Researcher: The target is a DUF2383 domain-containing protein from an unclassified Microbacterium: MNAQPERDPAKQLVTAKMLVAMFEAQLTEYADMSDHDRENTERGQDLTQRLPGLHQGHTHWTQRVKDLEHHITHTTSDTA

The starting binder is a nanobody: QVQLVESGGGVVQTGDSLMLSCTVSGHTSSALIVGWFRQTPRKQREFVAAIAWEVGPSIYGNSVKGRFTVSRDNAKNMVYLRMNSLKPEDTAVYFCAVLNDSGTNILRSRSYSYWGQGTQVTVSS

Structure prediction before any mutation:
Amino acid sequence: MNAQPERDPAKQLVTAKMLVAMFEAQLTEYADMSDHDRENTERGQDLTQRLPGLHQGHTHWTQRVKDLEHHITHTTSDTA
Amino acid sequence: QVQLVESGGGVVQTGDSLMLSCTVSGHTSSALIVGWFRQTPRKQREFVAAIAWEVGPSIYGNSVKGRFTVSRDNAKNMVYLRMNSLKPEDTAVYFCAVLNDSGTNILRSRSYSYWGQGTQVTVSS
Repeated sequence: MNAQPERDPAKQLVTAKMLVAMFEAQLTEYADMSDHDRENTERGQDLTQRLPGLHQGHTHWTQRVKDLEHHITHTTSDTA
Repeated sequence: QVQLVESGGGVVQTGDSLMLSCTVSGHTSSALIVGWFRQTPRKQREFVAAIAWEVGPSIYGNSVKGRFTVSRDNAKNMVYLRMNSLKPEDTAVYFCAVLNDSGTNILRSRSYSYWGQGTQVTVSS
């Protein structure tokens, strides 16, 4: 019996989807900037510096979503 | 069926604040994500903000970050969008929506299955 919120796969999935969205919004912001703004604004310089970490986070949480969806599907099938 | 009803829209001046409400009913799970979108007549729906029903971060569109705050009151089945420092560019119909079970991309309106009717916000110069 799973009583803990952080162990509830459905709630974990919500959190993972929100994190994917957070990374994707920043990657989209960067992609929409001109080269001039990337180089010459505080925000552009910050995103440029963090870009490898943004890609890593997006990849990690995207995979976590897939793993959680797979787990939920197989757990539901086992209990049917 | 999940049902959503927006309220609180109106006509305000540049620099004003306004709070929109979204009543969310008919849900059977607390694992919901509620999003706010806005639309002008010639554009696709633009992502504004999203909040999880119980836990998790709030997510904001880049054009509203720092000015808008999304919140919830689960006891009243309500999600709120507080809009500060309003600009004419914020003029739109605002919709609340619930992410579908298979929806992965929170930022895309196509990921949402259940929509409210929309409420008009008009910001005068």

Where do they meet?

Modeller: On a helical face of the target. Numbering each chain sequentially, binder I33 in CDR1, P57 and I59 in CDR2, and I106 and L107 in CDR3 cover a patch around target V14, M18, A21 and M22. The target's charged K11, K17, E24 and E29 border it. All structures and binding effects here come from computation rather than measurement.

Researcher: What do the binder replacements E54->Q, P57->L and G103->S do together?

Modeller: Originally, E54 forms a salt bridge with target K11, P57 rests on target M18, and G103 has a backbone hydrogen bond to target K17. Predicted affinity rises, making this variant the current lead. Q54 lies against K11, S103 keeps the backbone bond, and L57 reaches target T15 as well as M18. Binder A52 also meets M18, and binder D101 gains a backbone bond to K17. Leucine may cover the patch better, though no replacement can be credited individually.

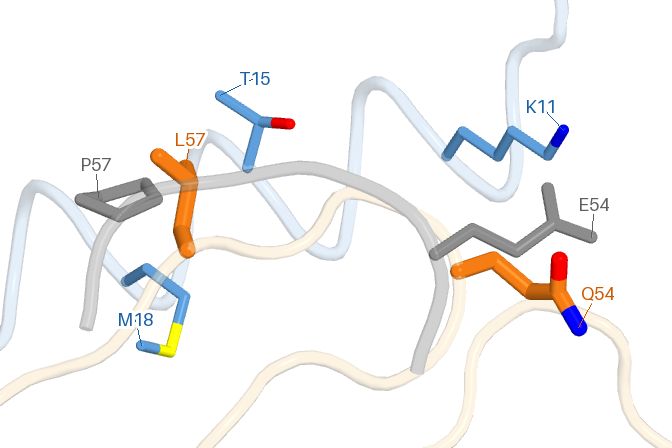
P57->L and E54->Q beside target K11, T15 and M18, with old side chains gray, new ones orange and target residues blue. The close-ups each come from a single predicted structure, whose polar contacts are dashed; the text follows the consensus of the predictions, so the two can differ.

Researcher: On that background, what about S30->E, T104->H and I106->V?

Modeller: S30 has no steady partner, T104 touches target V65, and I106 sits against target K17, M18 and A21. The variant underperforms badly in silico. H104 and V106 keep those partners, but E30 lands near target D8, and binder N105 loses its hydrogen bond to target E24. Repulsion between E30 and D8 is a plausible contributor.

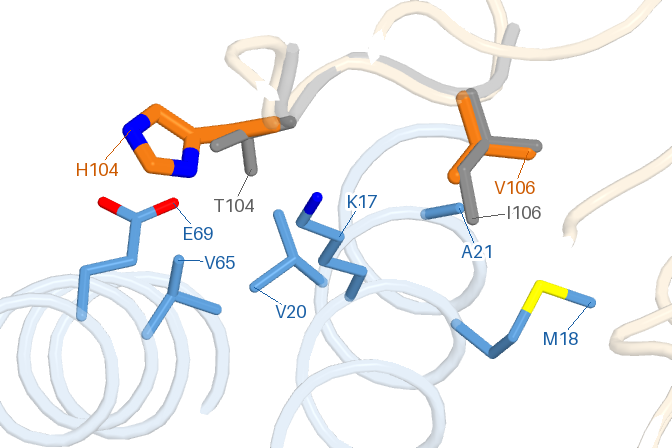
I106->V and T104->H with target K17, M18, A21 and V65.

Researcher: How do V55->K and S103->R fare?

Modeller: V55 leans on target K11, while S103 makes the backbone bond to target K17. Predicted affinity is about level, so the current lead stays. The nanobody sits differently, with K55 on target A21 and R103 lacking a stable contact. This therefore says little about positive charges in the earlier arrangement.

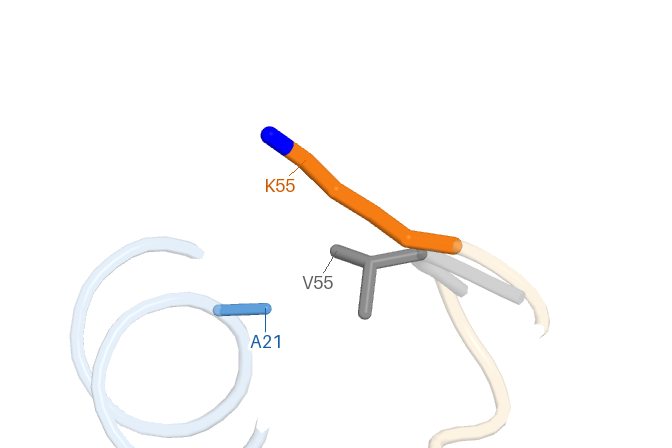
V55->K near target A21, with the old binder laid onto the new pose.

Researcher: And V55->I with L57->G?

Modeller: V55 contacts target K11, and L57 covers target T15 and M18. The pair is predicted to impair binding severely. No reliable bound arrangement emerges, so the new contacts are unknown. Glycine removes a hydrophobic side chain and loosens the backbone, which could explain the loss, although I55 may contribute.

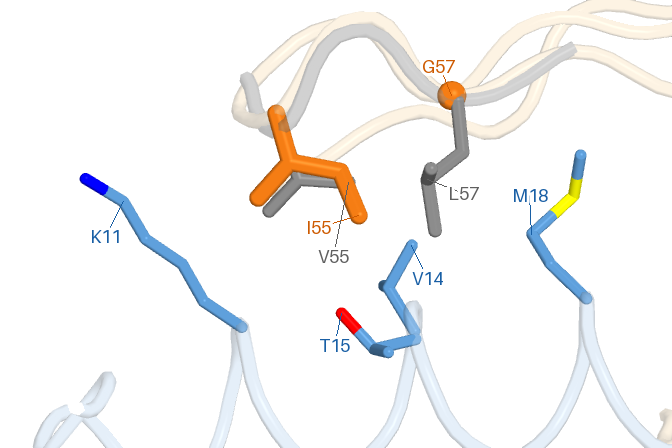
V55->I and L57->G laid onto the earlier pose, with target K11, V14, T15 and M18.

Researcher: What happens with L57->F and S58->E?

Modeller: L57 lies on target T15 and M18, whereas S58 only grazes target M18 and M22. Predicted affinity falls. F57 keeps leucine's partners and adds target L19 and M22, while E58 just brushes M18. Broader contact does not explain a loss; perhaps the ring fits awkwardly, or the charge is costly beside a nonpolar patch.

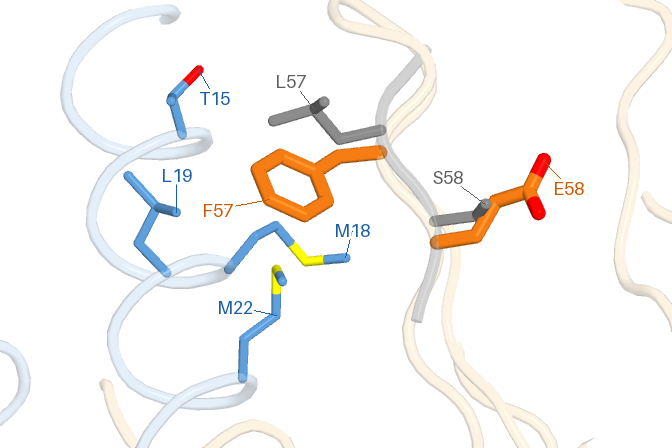
L57->F and S58->E with target T15, M18, L19 and M22.

Researcher: Suppose L57->I comes with I59->Y?

Modeller: Beside L57 on target T15 and M18, I59 covers target M18, A21 and M22. The combination is predicted to be harmless, with no clear gain, and is not kept. I57 retains leucine's partners, while Y59 shifts to target M22, A25 and Q26. Binder N62 gains a hydrogen bond to target E29, but binder S103 and N105 lose theirs to target K17 and E24. With some packing also rearranged, gains and losses may cancel.

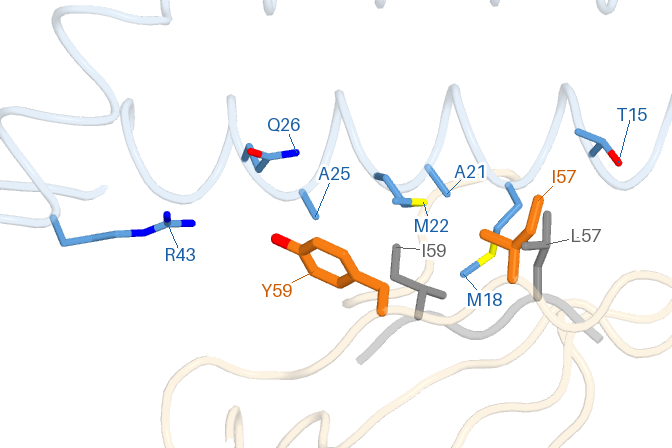
I59->Y and L57->I with target T15, M18, M22, A25 and Q26.

Researcher: What does I106->V do alone?

Modeller: I106 nestles against target K17, M18 and A21. The variant outperforms the current lead in silico and takes its place. Valine touches the same residues, so the contacts offer no explanation, though a shorter side chain may fit more easily. The earlier loss involving V106 thus probably stems from E30, H104 or the combination.

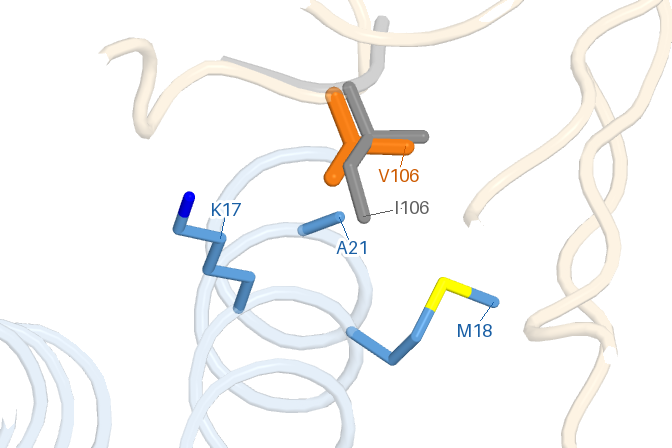
I106->V against target K17, M18 and A21.

Researcher: How about L57->R?

Modeller: Leucine spans target T15 and M18. This replacement is predicted to be harmful. Arginine keeps M18 but loses T15, and its charged tip probably suits this largely nonpolar surface less well than a compact hydrocarbon does.

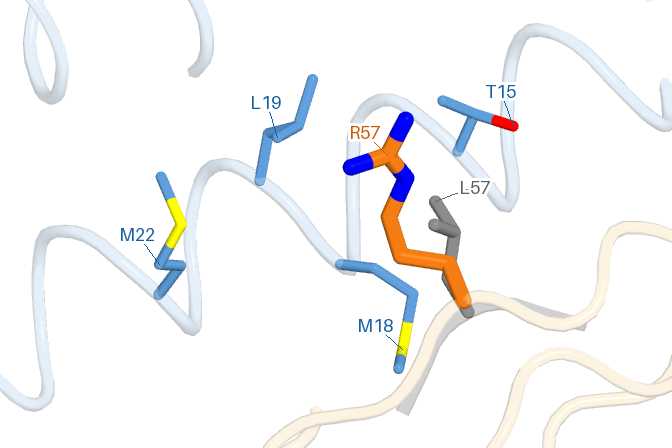
L57->R with target T15, M18, L19 and M22.

Researcher: What follows from I59->L, S103->D and T104->N?

Modeller: I59 rests on target M18, A21 and M22, S103 bonds to target K17, and T104 meets target V65. Predicted affinity falls sharply. The binder adopts another pose, with L59 on target K11 and V14, D103 skimming target L19 and M22, and N104 on target W61. The earlier fit seems disrupted, but this variant cannot show which replacement is responsible.

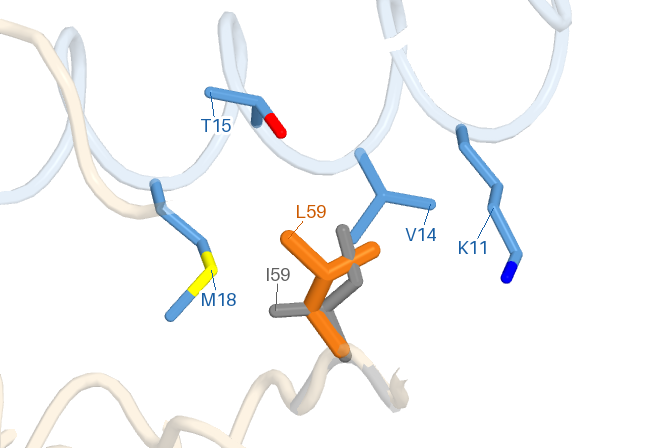
I59->L with target K11, V14, T15 and M18, the old binder laid onto the new pose.

Researcher: And L32->P together with D101->P?

Modeller: L32 makes only glancing contact with target V14, and D101 has a backbone bond to target K17. The pair is predicted to improve binding and joins the current lead. P101 preserves that bond, P32 has no steady partner, and binder A31 loses contact with target A10. Nothing there explains the gain. Proline restricts backbone motion, so either replacement might help hold its loop in a binding shape.

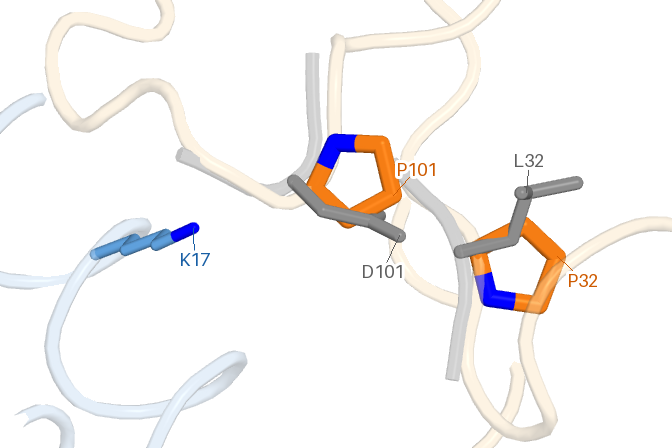
D101->P and L32->P with target K17.

Researcher: What about A31->T, I51->V and I59->W?

Modeller: A31 now sits on target V14, I51 hardly reaches target M18, and I59 covers target M18, A21 and M22. In silico, the variant underperforms by a wide margin and cannot be placed with confidence. Tryptophan may be too bulky, but tyrosine is tolerated there in another variant, and the other replacements could matter.

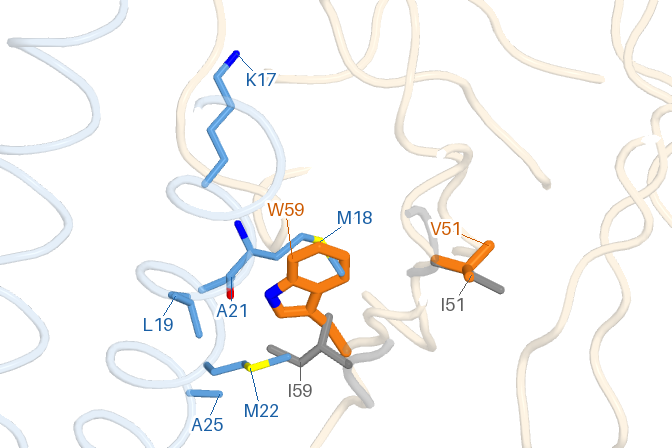
I59->W and I51->V laid onto the earlier pose, near target M18, A21 and M22.

Researcher: How does A31->N compare?

Modeller: Alanine contacts target V14. Predicted affinity is essentially unchanged, and the current lead keeps A31. Asparagine lightly brushes target A10, K11 and V14, suggesting an edge position with room for a small polar group.

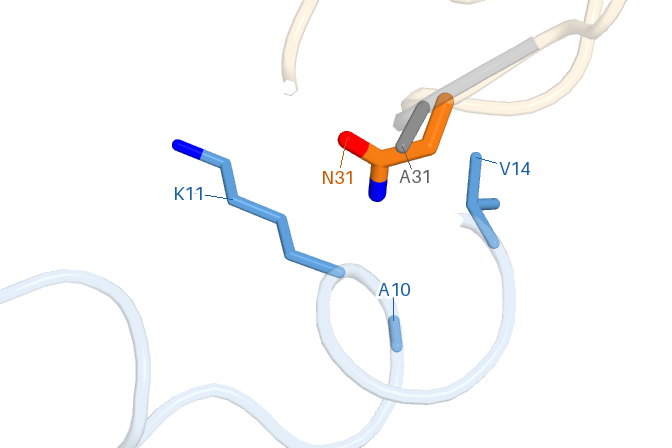
A31->N beside target A10, K11 and V14.

Researcher: What do S103->E and L107->Q do?

Modeller: S103 supplies a backbone bond to target K17, and L107 lies across target A21, E24 and A25. Together they are predicted to be very harmful, leaving no trustworthy pose. Losing leucine's hydrophobic packing, adding an acid at 103, or both could be the cause.

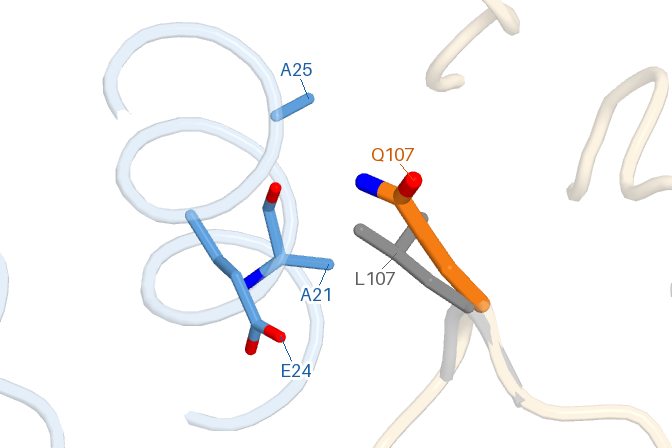
L107->Q laid onto the earlier pose, with target A21, E24 and A25.

Researcher: And the combination of Q54->H, I59->L and L107->N?

Modeller: Q54 now only grazes target K11, I59 contacts target M18, A21 and M22, and L107 covers target A21, E24 and A25. There is a large fall in predicted affinity. H54 hydrogen-bonds to target T15 and the K11 backbone, and lies against target K11 and V14. However, L59 loses M18 and N107 has no lasting contact. The lost packing at 107 plausibly outweighs the new bonds, though it is not isolated here.

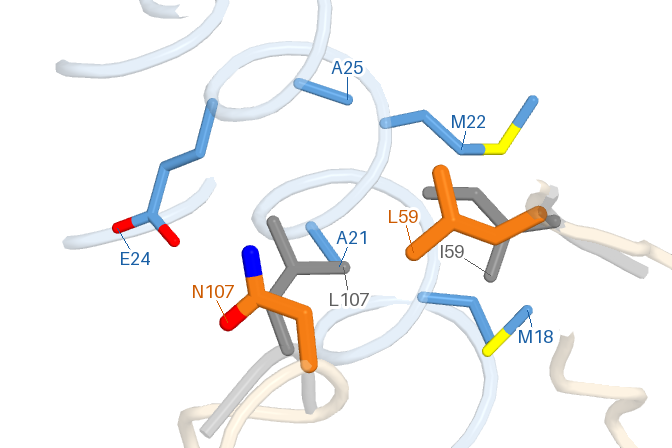
I59->L and L107->N with target M18, A21, M22, E24 and A25.

Researcher: What about I59->L by itself?

Modeller: Isoleucine sits on target M18, A21 and M22. The variant performs about equally in silico, so I59 stays. Leucine, similar in size and hydrophobicity, keeps the same partners. This replacement alone therefore seems unlikely to explain the losses in earlier variants carrying it.

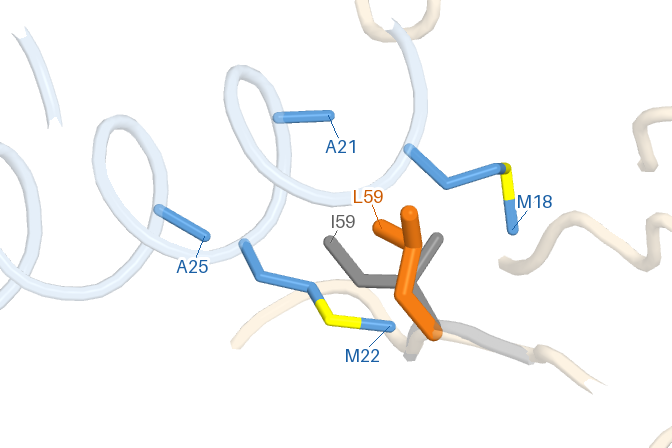
I59->L with target M18, A21, M22 and A25.

Researcher: And I59->L paired with S103->D?

Modeller: I59 covers that same patch, and S103 has its backbone bond to target K17. This variant is predicted to impair binding greatly, and its placement is uncertain. Since L59 alone is tolerated, the comparison points to D103. An acid might seem attractive near K17, yet every variant with one at 103 fares poorly. The cost of stripping water from the charge, or a distorted loop, could be responsible, but there are no reliable contacts to tell.

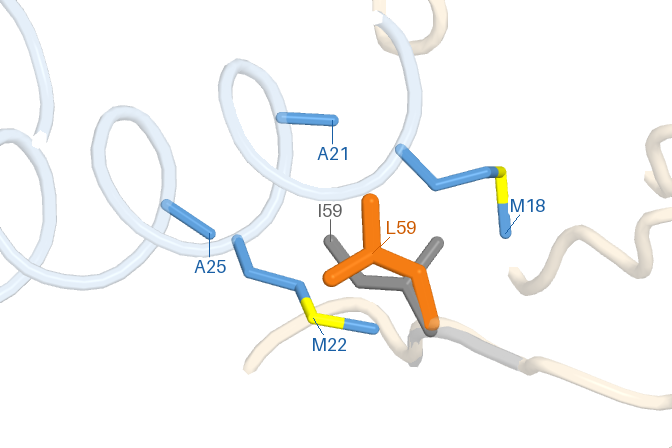
I59->L laid onto the earlier pose, with target M18, A21, M22 and A25.

Researcher: Which design is best overall?

Modeller: The current lead, with this sequence: QVQLVESGGGVVQTGDSLMLSCTVSGHTSSAPIVGWFRQTPRKQREFVAAIAWQVGLSIYGNSVKGRFTVSRDNAKNMVYLRMNSLKPEDTAVYFCAVLNPSSTNVLRSRSYSYWGQGTQVTVSS

It carries L32->P, E54->Q, P57->L, D101->P, G103->S and I106->V. Its predicted binding is far better than the starting nanobody's, and its interface is modelled with confidence.

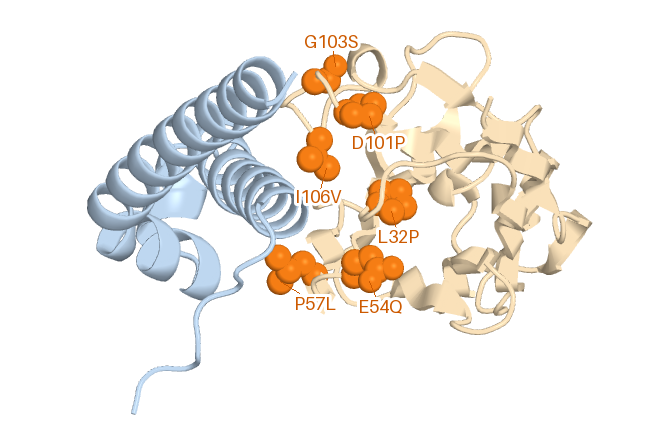
The final complex, with the target pale blue, the binder pale orange and side chains that differ from the start as orange spheres.

Researcher: So what does this target want from a binder?

Modeller: The predictions favor moderately sized aliphatic side chains over target V14, M18, A21, M22 and A25, supplied chiefly by binder I33, L57, I59, V106 and L107. Leucine suits 57, isoleucine or leucine suits 59, and valine is preferred to isoleucine at 106. Around that core, binder P101 and S103 hold target K17 through backbone hydrogen bonds, V55 and T104 rest on target K11 and V65, and the binder's framework K65 forms a salt bridge with target E29, despite lying near target R43.

They argue against arginine at binder position 57 and aspartate at 103. With less certainty, because the replacements come in groups, they also disfavor glutamate at 30, 58 or 103, glycine or phenylalanine at 57, tryptophan at 59, and polar amides at 107. Overall, they favor keeping the hydrophobic patch snugly covered over simply adding contacts.